Biochemist: The target is an MmcQ/YjbR family DNA-binding protein from Opitutaceae, possibly a single domain of it: MAATLTLVRRLALALPEVTERLCHGTPTFYVRKKLMLRMWEDGETLVCKLPMELRDTLIDEAPDVFSTTDHYRDYPTVLINLNAVSPSVLATRITAAWREVAPAKLVAQHPTLST

The starting binder is an antibody Fv: VH: QVQLQESGPGLVAPSQSLSITCTVSGFSLTSSVVNWVRQPPGKGLEWLGMIRYDGSTAYNSALKSRLSISKDNSKSQVFLKMNSLHTDDTARYYCARSTAKGMAYWGQGTTVTVSS VL: DIVLTQSPASLSASVGETVTITCRASGNVYIAVAWYQQKQGKSPQLLVYYAFLLADGVPSRFSGSGSGTQYSLKINSLQPDDFGSYYCQHLKRPKTFGGGTKLEIK

The predicted pose of the binder on its target:
């Protein structure tokens, strides 16, 4: 089943101290005011924070799911095609984005999210 | 239904070249990544290389000088070529498709014996 | 290149036992790790991807875990069908497999 913005919201807002607001007209998710996820206007593409060195690995494995553009070349993000990604992989990436962006003290307070 | 099937020469003499064809169905090579993996008798798996949707390749560092991977998108075929064969190249050769879930789809493999 | 050190190389166990196989990477692989089962004469079959997600049809008695450079596959309540060889793999370039673990009936 294809992922939707409803699923993105459910997964992201379940994480500690994640909030949603519009950024340039699209849903954007923050942990303590730091951006972790942002929707494109097409409603089908999710910008997701990750360690820069992991991006090529994900694109190598699943170019129909993961991509990037020249605009994002120098940012630690990957583009996720919501029409192609499984709910399990999406949940894994959203939790990892939270862990990447959240303060270390906050991450340490929630060891059950340590994957 | 995703399928991959390897076709190779069976027996090859040392110093010659190996050519194996992987014929795929149920997915497009223009949006996929295909890997080559081999397994010598009684030994473990060894990744040989891959070819990406755009035709770019990456290879096992130790074997790079002898390997060439190419494809024909219109025929749904991926090709492995290995030069300067040794008896140590005797193995079962697999092609496998990468997905967001790892190498989830494997061919049944083809055995290549390098012997005079 | 990242090297995976898989242990043990072989393991004997009885039906009903719980076993754990480990895979140590020489560098951070960021949970980009898969586990495969291979039965004699067959192609490898994916068990686990992204260190802990089960592939379709894999029973819940299999579980993967780990982060950074340390990863494990655990098999609870071994069944006769579980005997065979197991391989870890990382997905960074160039990809590599661990050396394998042969799981035999005791």
């Amino acid at each position: 089943m294809a992922a939707t913005l409803t699923l993105v919201r459910r997964l992201a807002l379940a994480l500690p101290e994640v909030t949603e607001r519009l950024c340039h007209g699209t849903p954007t998710f923050y942990v303590r005011k730091k951006l972790m996820l942002r929707m494109w206007e097409d409603g089908e593409t999710l910008v997701c924070k990750l360690p820069m060195e992991l991006r090529d690995t994900l694109i190598d494995e699943a170019p129909d799911v993961f991509s990037t553009t020249d605009h994002y070349r120098d940012y630690p993000t990957v583009l996720i095609n919501l029409n192609a990604v499984s709910p399990s992989v999406l949940a894994t990436r959203i939790t990892a984005a939270w862990r990447e962006v959240a303060p270390a003290k906050l991450v340490a307070q929630h060891p059950t999210l340590s994957t | 239904q995703v399928q991959l099937q390897e076709s190779g020469p069976g027996l090859v003499a040392p110093s010659q070249s190996l050519s194996i064809t992987c014929t795929v169905s149920g997915f497009s090579l223009t949006s996929s990544v295909v890997n080559w993996v081999r397994q010598p008798p009684g030994k473990g798996l060894e990744w040989l290389g891959m070819i990406r949707y755009d035709g770019s390749t990456a290879y096992n560092s130790a074997l790079k000088s002898r390997l060439s991977i190419s494809k024909d998108n219109s025929k749904s075929q991926v090709f492995l070529k290995m030069n300067s064969l040794h008896t140590d190249d005797t193995a079962r050769y697999y092609c496998a498709r990468s997905t967001a879930k790892g190498m989830a789809y494997w061919g049944q493999g083809t055995t290549v014996t390098v012997s005079s | 290149d990242i090297v995976l050190t898989q242990s043990p190389a072989s393991l004997s166990a009885s039906v009903g036992e719980t076993v754990t196989i480990t895979c140590r990477a020489s560098g951070n692989v960021y949970i980009a790790v898969a586990w495969y089962q291979q039965k004699q004469g067959k192609s490898p079959q994916l068990l686990v991807y992204y260190a802990f997600l089960l592939a379709d049809g894999v029973p819940s008695r299999f579980s993967g875990s780990g982060s950074g450079t340390q990863y494990s596959l655990k098999i609870n309540s071994l069944q006769p069908d579980d005997f065979g060889s197991y391989y870890c793999q990382h997905l960074k370039r160039p990809k590599t497999f661990g050396g394998g673990t042969k799981l035999e009936i005791k």

Where do they meet?

Structural biologist: The site spans target residues P51 to F66, A84 to R93, and S114 and T115 in the tail. H: and L: mark the binder's heavy and light chains, each numbered sequentially, and target residues have no prefix. All structures and outcomes here are computed, and none is an experimental measurement.

At the start, the acidic D60 forms salt bridges with H:R52 and L:R93, while E61 pairs with L:K95 and hydrogen-bonds to H:S98. L:Y30 lies against P51, E53 and L54, and L:Y50 against L58 and V89. Each trial is compared with the template, the best design so far.

Biochemist: What happens in trial 1, with L:L53F in CDR-L2 and L:K95S in CDR-L3?

Structural biologist: Predicted affinity falls sharply, and the starting design remains the template. L:L53 rested against S88, and L:K95 paired with E61. Serine cannot replace that charge, and phenylalanine may be too bulky, but the variant has no reliable pose and either substitution could be responsible.

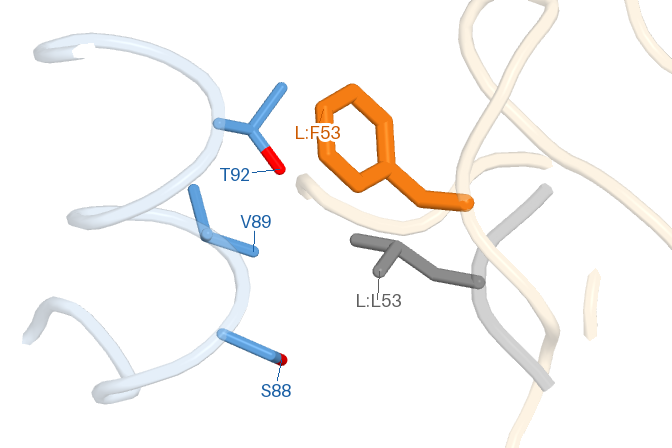
L:L53F near S88, V89 and T92, with the old side chain gray, the new one orange and target residues blue. Dashes in these pictures mark polar contacts in a single prediction; the text goes by what most predictions agree on, which may be fewer bonds.

Biochemist: Trial 2 is L:Y30M, in CDR-L1.

Structural biologist: Predicted affinity is lower, so the tyrosine stays. It covered P51, E53 and L54 and hydrogen-bonded to E53. The variant cannot be placed with confidence, but methionine lacks both the flat ring and the hydroxyl, which probably matters here.

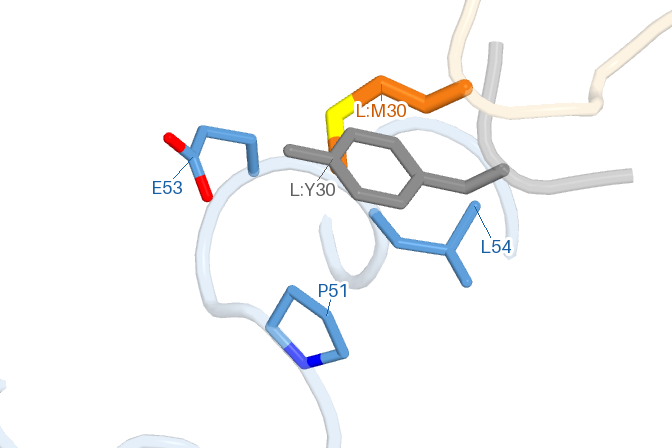
L:Y30M with target residues P51, E53 and L54.

Biochemist: And trial 3, L:Y30D with L:F52Y?

Structural biologist: That pair is far inferior by the score and is dropped. Aspartate would remove the ring and put a negative charge near E53, a plausible penalty. However, L:F52, which touched T115, changes too, and the pose is too uncertain to apportion blame.

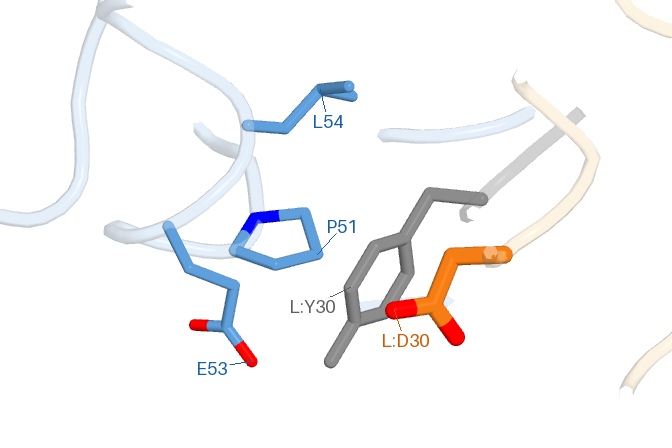
L:Y30D laid onto the template's pose, beside P51, E53 and L54.

Biochemist: Trial 4 puts L:A32P into CDR-L1.

Structural biologist: The model makes it much less likely to bind, and the template stands. The alanine only grazed L54 and T57, so there was little contact to lose. No dependable pose emerges; I suspect that proline, with its constrained backbone and missing amide hydrogen, distorts the loop.

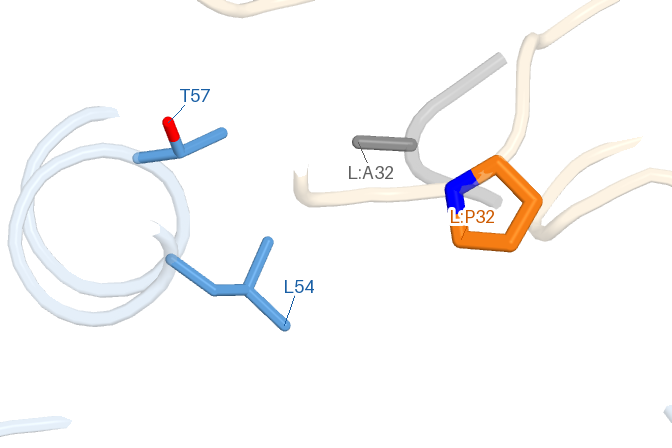
L:A32P superimposed on the template's pose, near L54 and T57.

Biochemist: What about trial 5, L:K92F in CDR-L3?

Structural biologist: Predicted affinity rises, and this becomes the template. The lysine hardly reached E53 and T57, whereas phenylalanine settles against E53 and L54. The lysine made no salt bridge despite the nearby acid, so a ring covering the leucine seems a better use of the position.

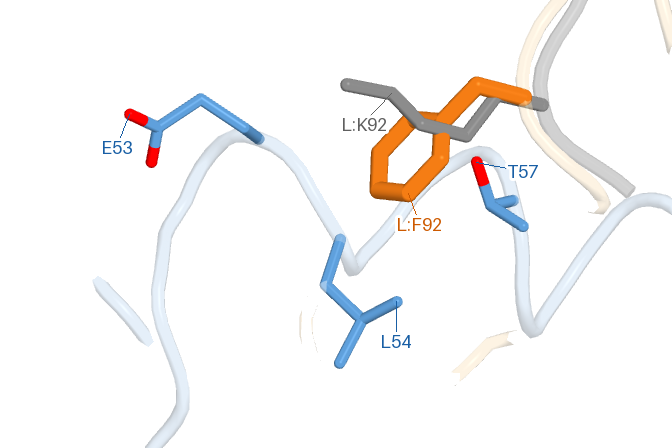
L:K92F alongside E53, L54 and T57.

Biochemist: Trial 6 combines H:R52Y in CDR-H2 with L:L91S in CDR-L3.

Structural biologist: Predicted affinity drops steeply, and neither is kept. H:R52 formed a salt bridge with D60, and L:L91 leaned on E61. A neutral tyrosine cannot supply that ion pair, though with no trustworthy pose this trial alone cannot separate the substitutions.

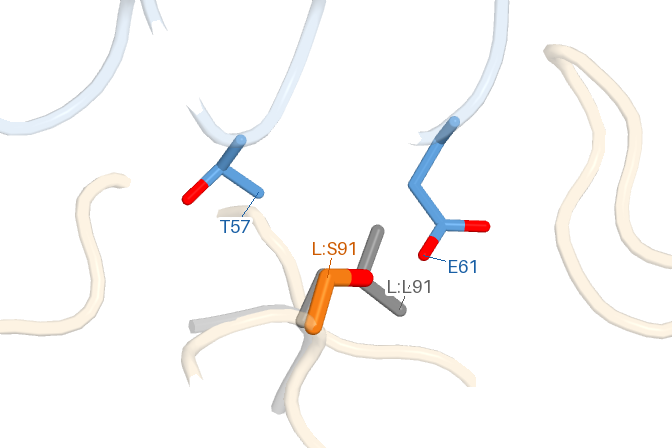
L:L91S with target residues T57 and E61.

Biochemist: How does trial 7 fare, with H:S31R in CDR-H1 and L:K95Y?

Structural biologist: It is much less likely to bind, by the model, and is set aside without a clear pose. H:S31 only brushed P63, while L:K95 paired with E61. Both variants lacking that lysine fare badly, which suggests its charge matters, but each carries a second substitution.

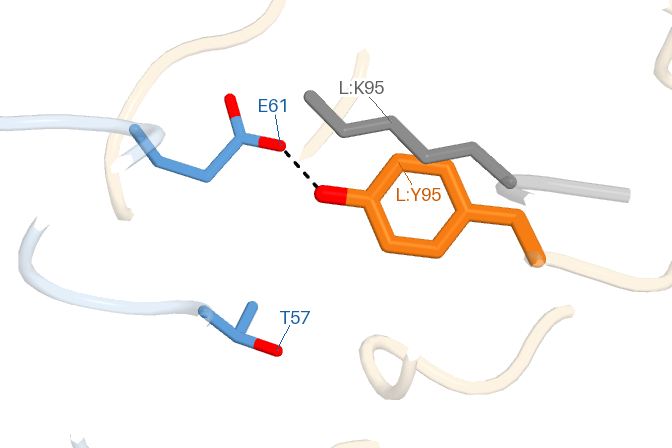
L:K95Y near T57 and E61.

Biochemist: Trial 8 is L:L91S alone.

Structural biologist: Predicted affinity is essentially unchanged, so the template keeps its leucine. Serine touches E61 as leucine did, and the larger side chain appears dispensable. That points to H:R52Y, alone or in combination, as the trouble in trial 6.

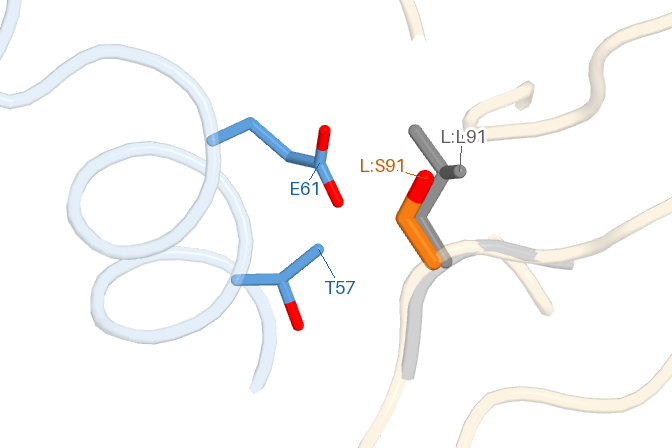
L:L91S beside T57 and E61.

Biochemist: And trial 9, H:M50F in CDR-H2 with L:L91R?

Structural biologist: Predicted affinity is far lower, and the template holds. H:M50 lay against D60 and L:L91 against E61. Arginine might seem a natural partner for glutamate, but it and the rigid phenylalanine could each crowd this region. Without a credible pose, that remains a guess.

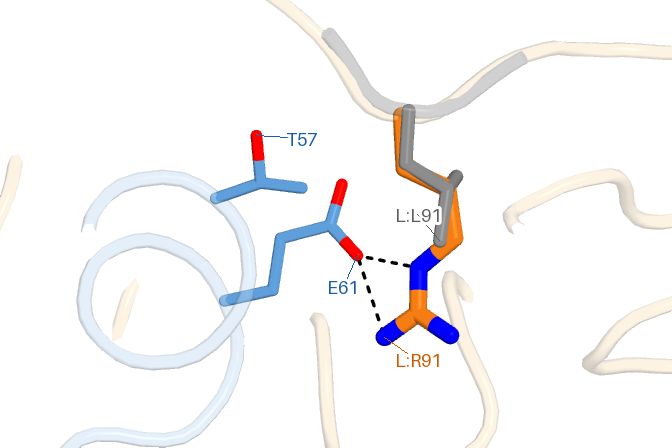
L:L91R with T57 and E61 of the target.

Biochemist: Trial 10 makes the substitution H:A100E in CDR-H3.

Structural biologist: It is superior by the score and becomes the template. Alanine made only glancing contact with E61, A62, V65 and V89. Glutamate lies along V65 and V89 and hydrogen-bonds to both the side chain and backbone of S86, while L:L53 loses a contact with V89. The fit probably comes from a nonpolar stem against the valines and a carboxylate reaching the serine's donors.

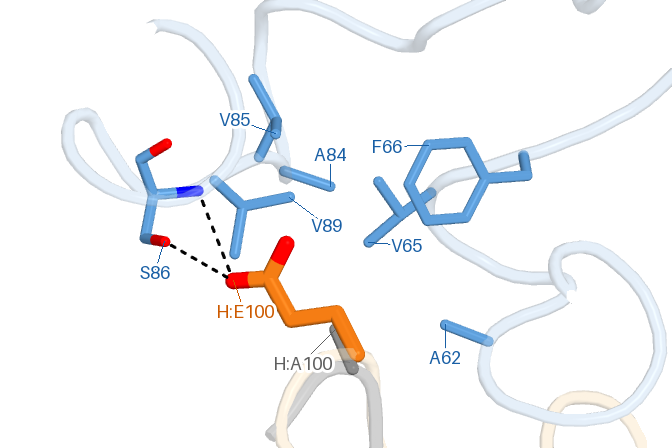
H:A100E among A62, V65, F66, A84, V85, S86 and V89.

Biochemist: In the same loop, what does H:S98K do in trial 11?

Structural biologist: Predicted affinity falls, so serine stays. Lysine trades the serine's hydrogen bond to E61 for a salt bridge, and L:L53 regains V89. Those contacts don't explain the loss. Perhaps a long, charged side chain is costly to accommodate where L:K95 already serves E61.

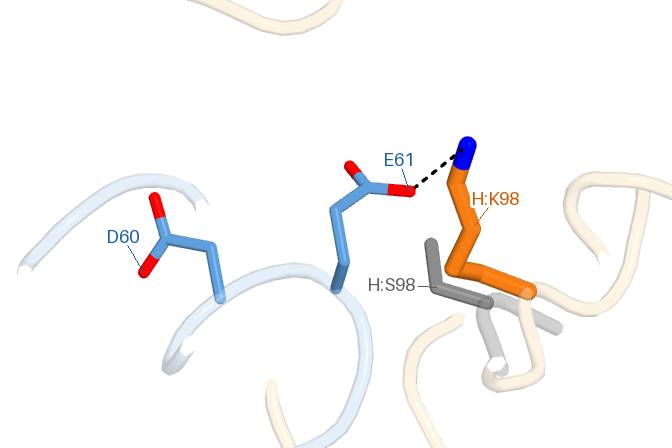
H:S98K next to D60 and E61.

Biochemist: Trial 12 is H:E100M.

Structural biologist: Predicted affinity is much lower, and glutamate is retained. Methionine could in principle cover the valines, but cannot reproduce the hydrogen bonds to S86, and the pose becomes unreliable. Since alanine was tolerated, the problem may be bulk without a suitable polar tip.

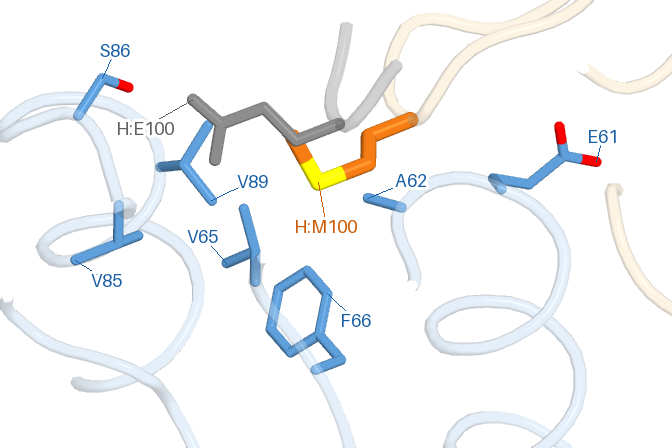
H:E100M amid E61, A62, V65, F66, V85, S86 and V89.

Biochemist: What comes of trial 13, H:Y53N in CDR-H2 with L:A32M?

Structural biologist: The pair is more likely to bind, by the model, and both enter the template. Asparagine keeps the tyrosine's contact with P63. Methionine extends across L54, T57 and L58, which alanine scarcely reached, and L:Y50 exchanges its L58 contact for T92. Covering that largely nonpolar helix face may help, but neither substitution is tested alone.

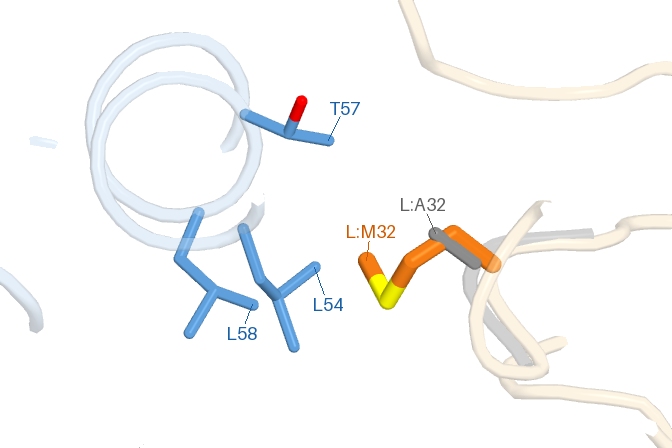
L:A32M with L54, T57 and L58.

Biochemist: Then trial 14, L:M32I?

Structural biologist: Predicted affinity holds about level, and methionine stays. The shorter, branched isoleucine keeps L54 but gives up T57 and L58. Methionine's extra reach therefore seems unnecessary, a reason for caution in crediting those contacts for trial 13.

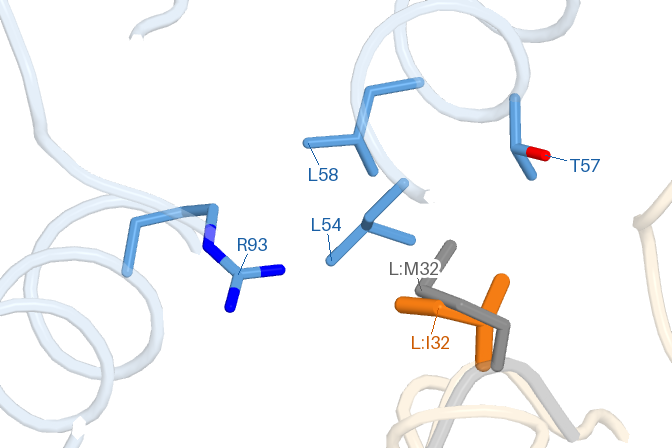
L:M32I near L54, T57, L58 and R93.

Biochemist: Trial 15 is H:S31G.

Structural biologist: It is neither superior nor inferior by the score, so the template is unchanged. Serine and glycine both merely skim P63 and D64, suggesting that the hydroxyl contributes little at this edge.

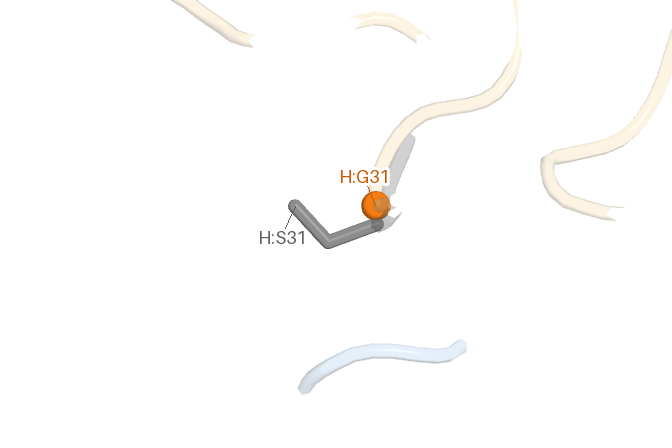
H:S31G, with no target residue near enough to be drawn.

Biochemist: Trial 16 joins H:V33T in CDR-H1 with L:L91S.

Structural biologist: Predicted affinity is higher, and both are carried forward. Valine rested on P63; threonine, similar in shape but bearing a hydroxyl, hydrogen-bonds to the backbone of D60. L:S91 now hydrogen-bonds to E61, H:S98 gains a bond to the E61 backbone, and H:R52 fits more closely against D60. L:L91S alone made no difference on an earlier template, so the gain may come from threonine or from the two together.

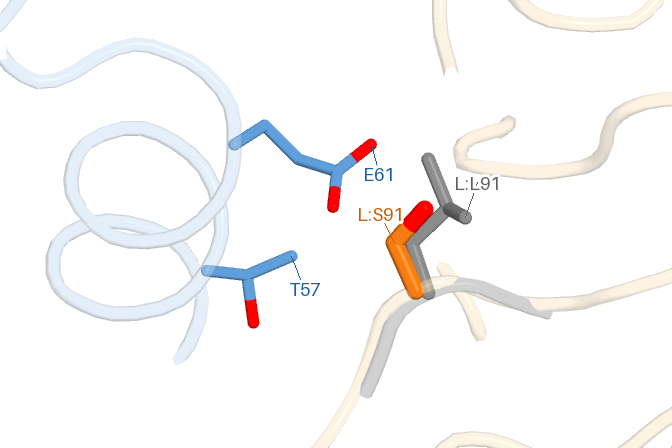
L:L91S shown with T57 and E61.

Biochemist: And trial 17, L:Y50N in CDR-L2?

Structural biologist: Predicted affinity hardly moves, and the template keeps its tyrosine. The ring lay against V89 and T92, which asparagine only just reaches. That contact apparently adds little, despite looking substantial.

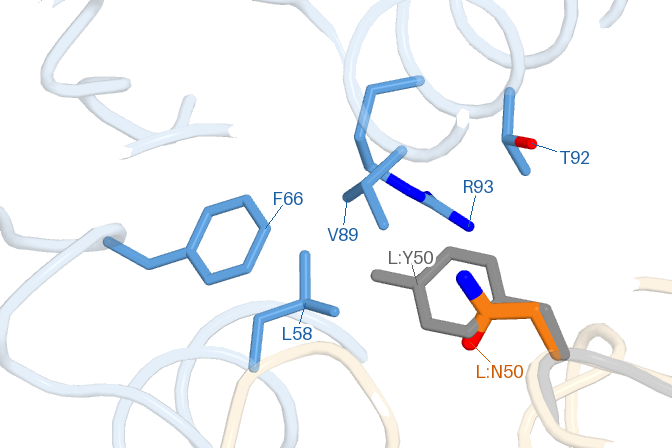
L:Y50N among L58, F66, V89, T92 and R93.

Biochemist: Which design is best overall?

Structural biologist: The one from trial 16, carrying H:V33T, H:Y53N, H:A100E, L:A32M, L:L91S and L:K92F. Its predicted affinity is far higher than the starting design's, and its interface is modelled with confidence, although real binding is unknown.

Its sequence is: VH: QVQLQESGPGLVAPSQSLSITCTVSGFSLTSSTVNWVRQPPGKGLEWLGMIRNDGSTAYNSALKSRLSISKDNSKSQVFLKMNSLHTDDTARYYCARSTEKGMAYWGQGTTVTVSS VL: DIVLTQSPASLSASVGETVTITCRASGNVYIMVAWYQQKQGKSPQLLVYYAFLLADGVPSRFSGSGSGTQYSLKINSLQPDDFGSYYCQHSFRPKTFGGGTKLEIK

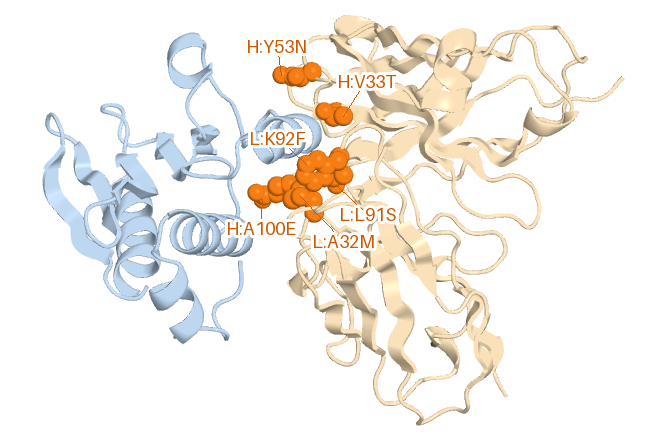
The final complex, with the target pale blue, the binder pale orange and side chains that differ from the start as orange spheres.

Biochemist: So what does this target want from a binder?

Structural biologist: Around D60 and E61, the predictions favor positive charges at H:R52, L:R93 and L:K95, supported by small hydroxyl side chains at H:T33, H:S98 and L:S91. That evidence is uneven: L:R93 is never varied, and H:R52 and L:K95 change only in pairs.

On the helix face around L54, they favor aromatic rings at L:Y30 and L:F92, with methionine or isoleucine at L:32. At H:100 they favor glutamate, which can lie against V65 and V89 while hydrogen-bonding to S86. H:31 tolerates glycine, and L:50 tolerates asparagine.

They argue against proline at L:32, methionine at L:30 or H:100, and, more tentatively, removing the existing salt bridges or adding bulk beside them. An acidic site does not reward every positive charge: lysine at H:98 gains a salt bridge, yet predicted affinity falls.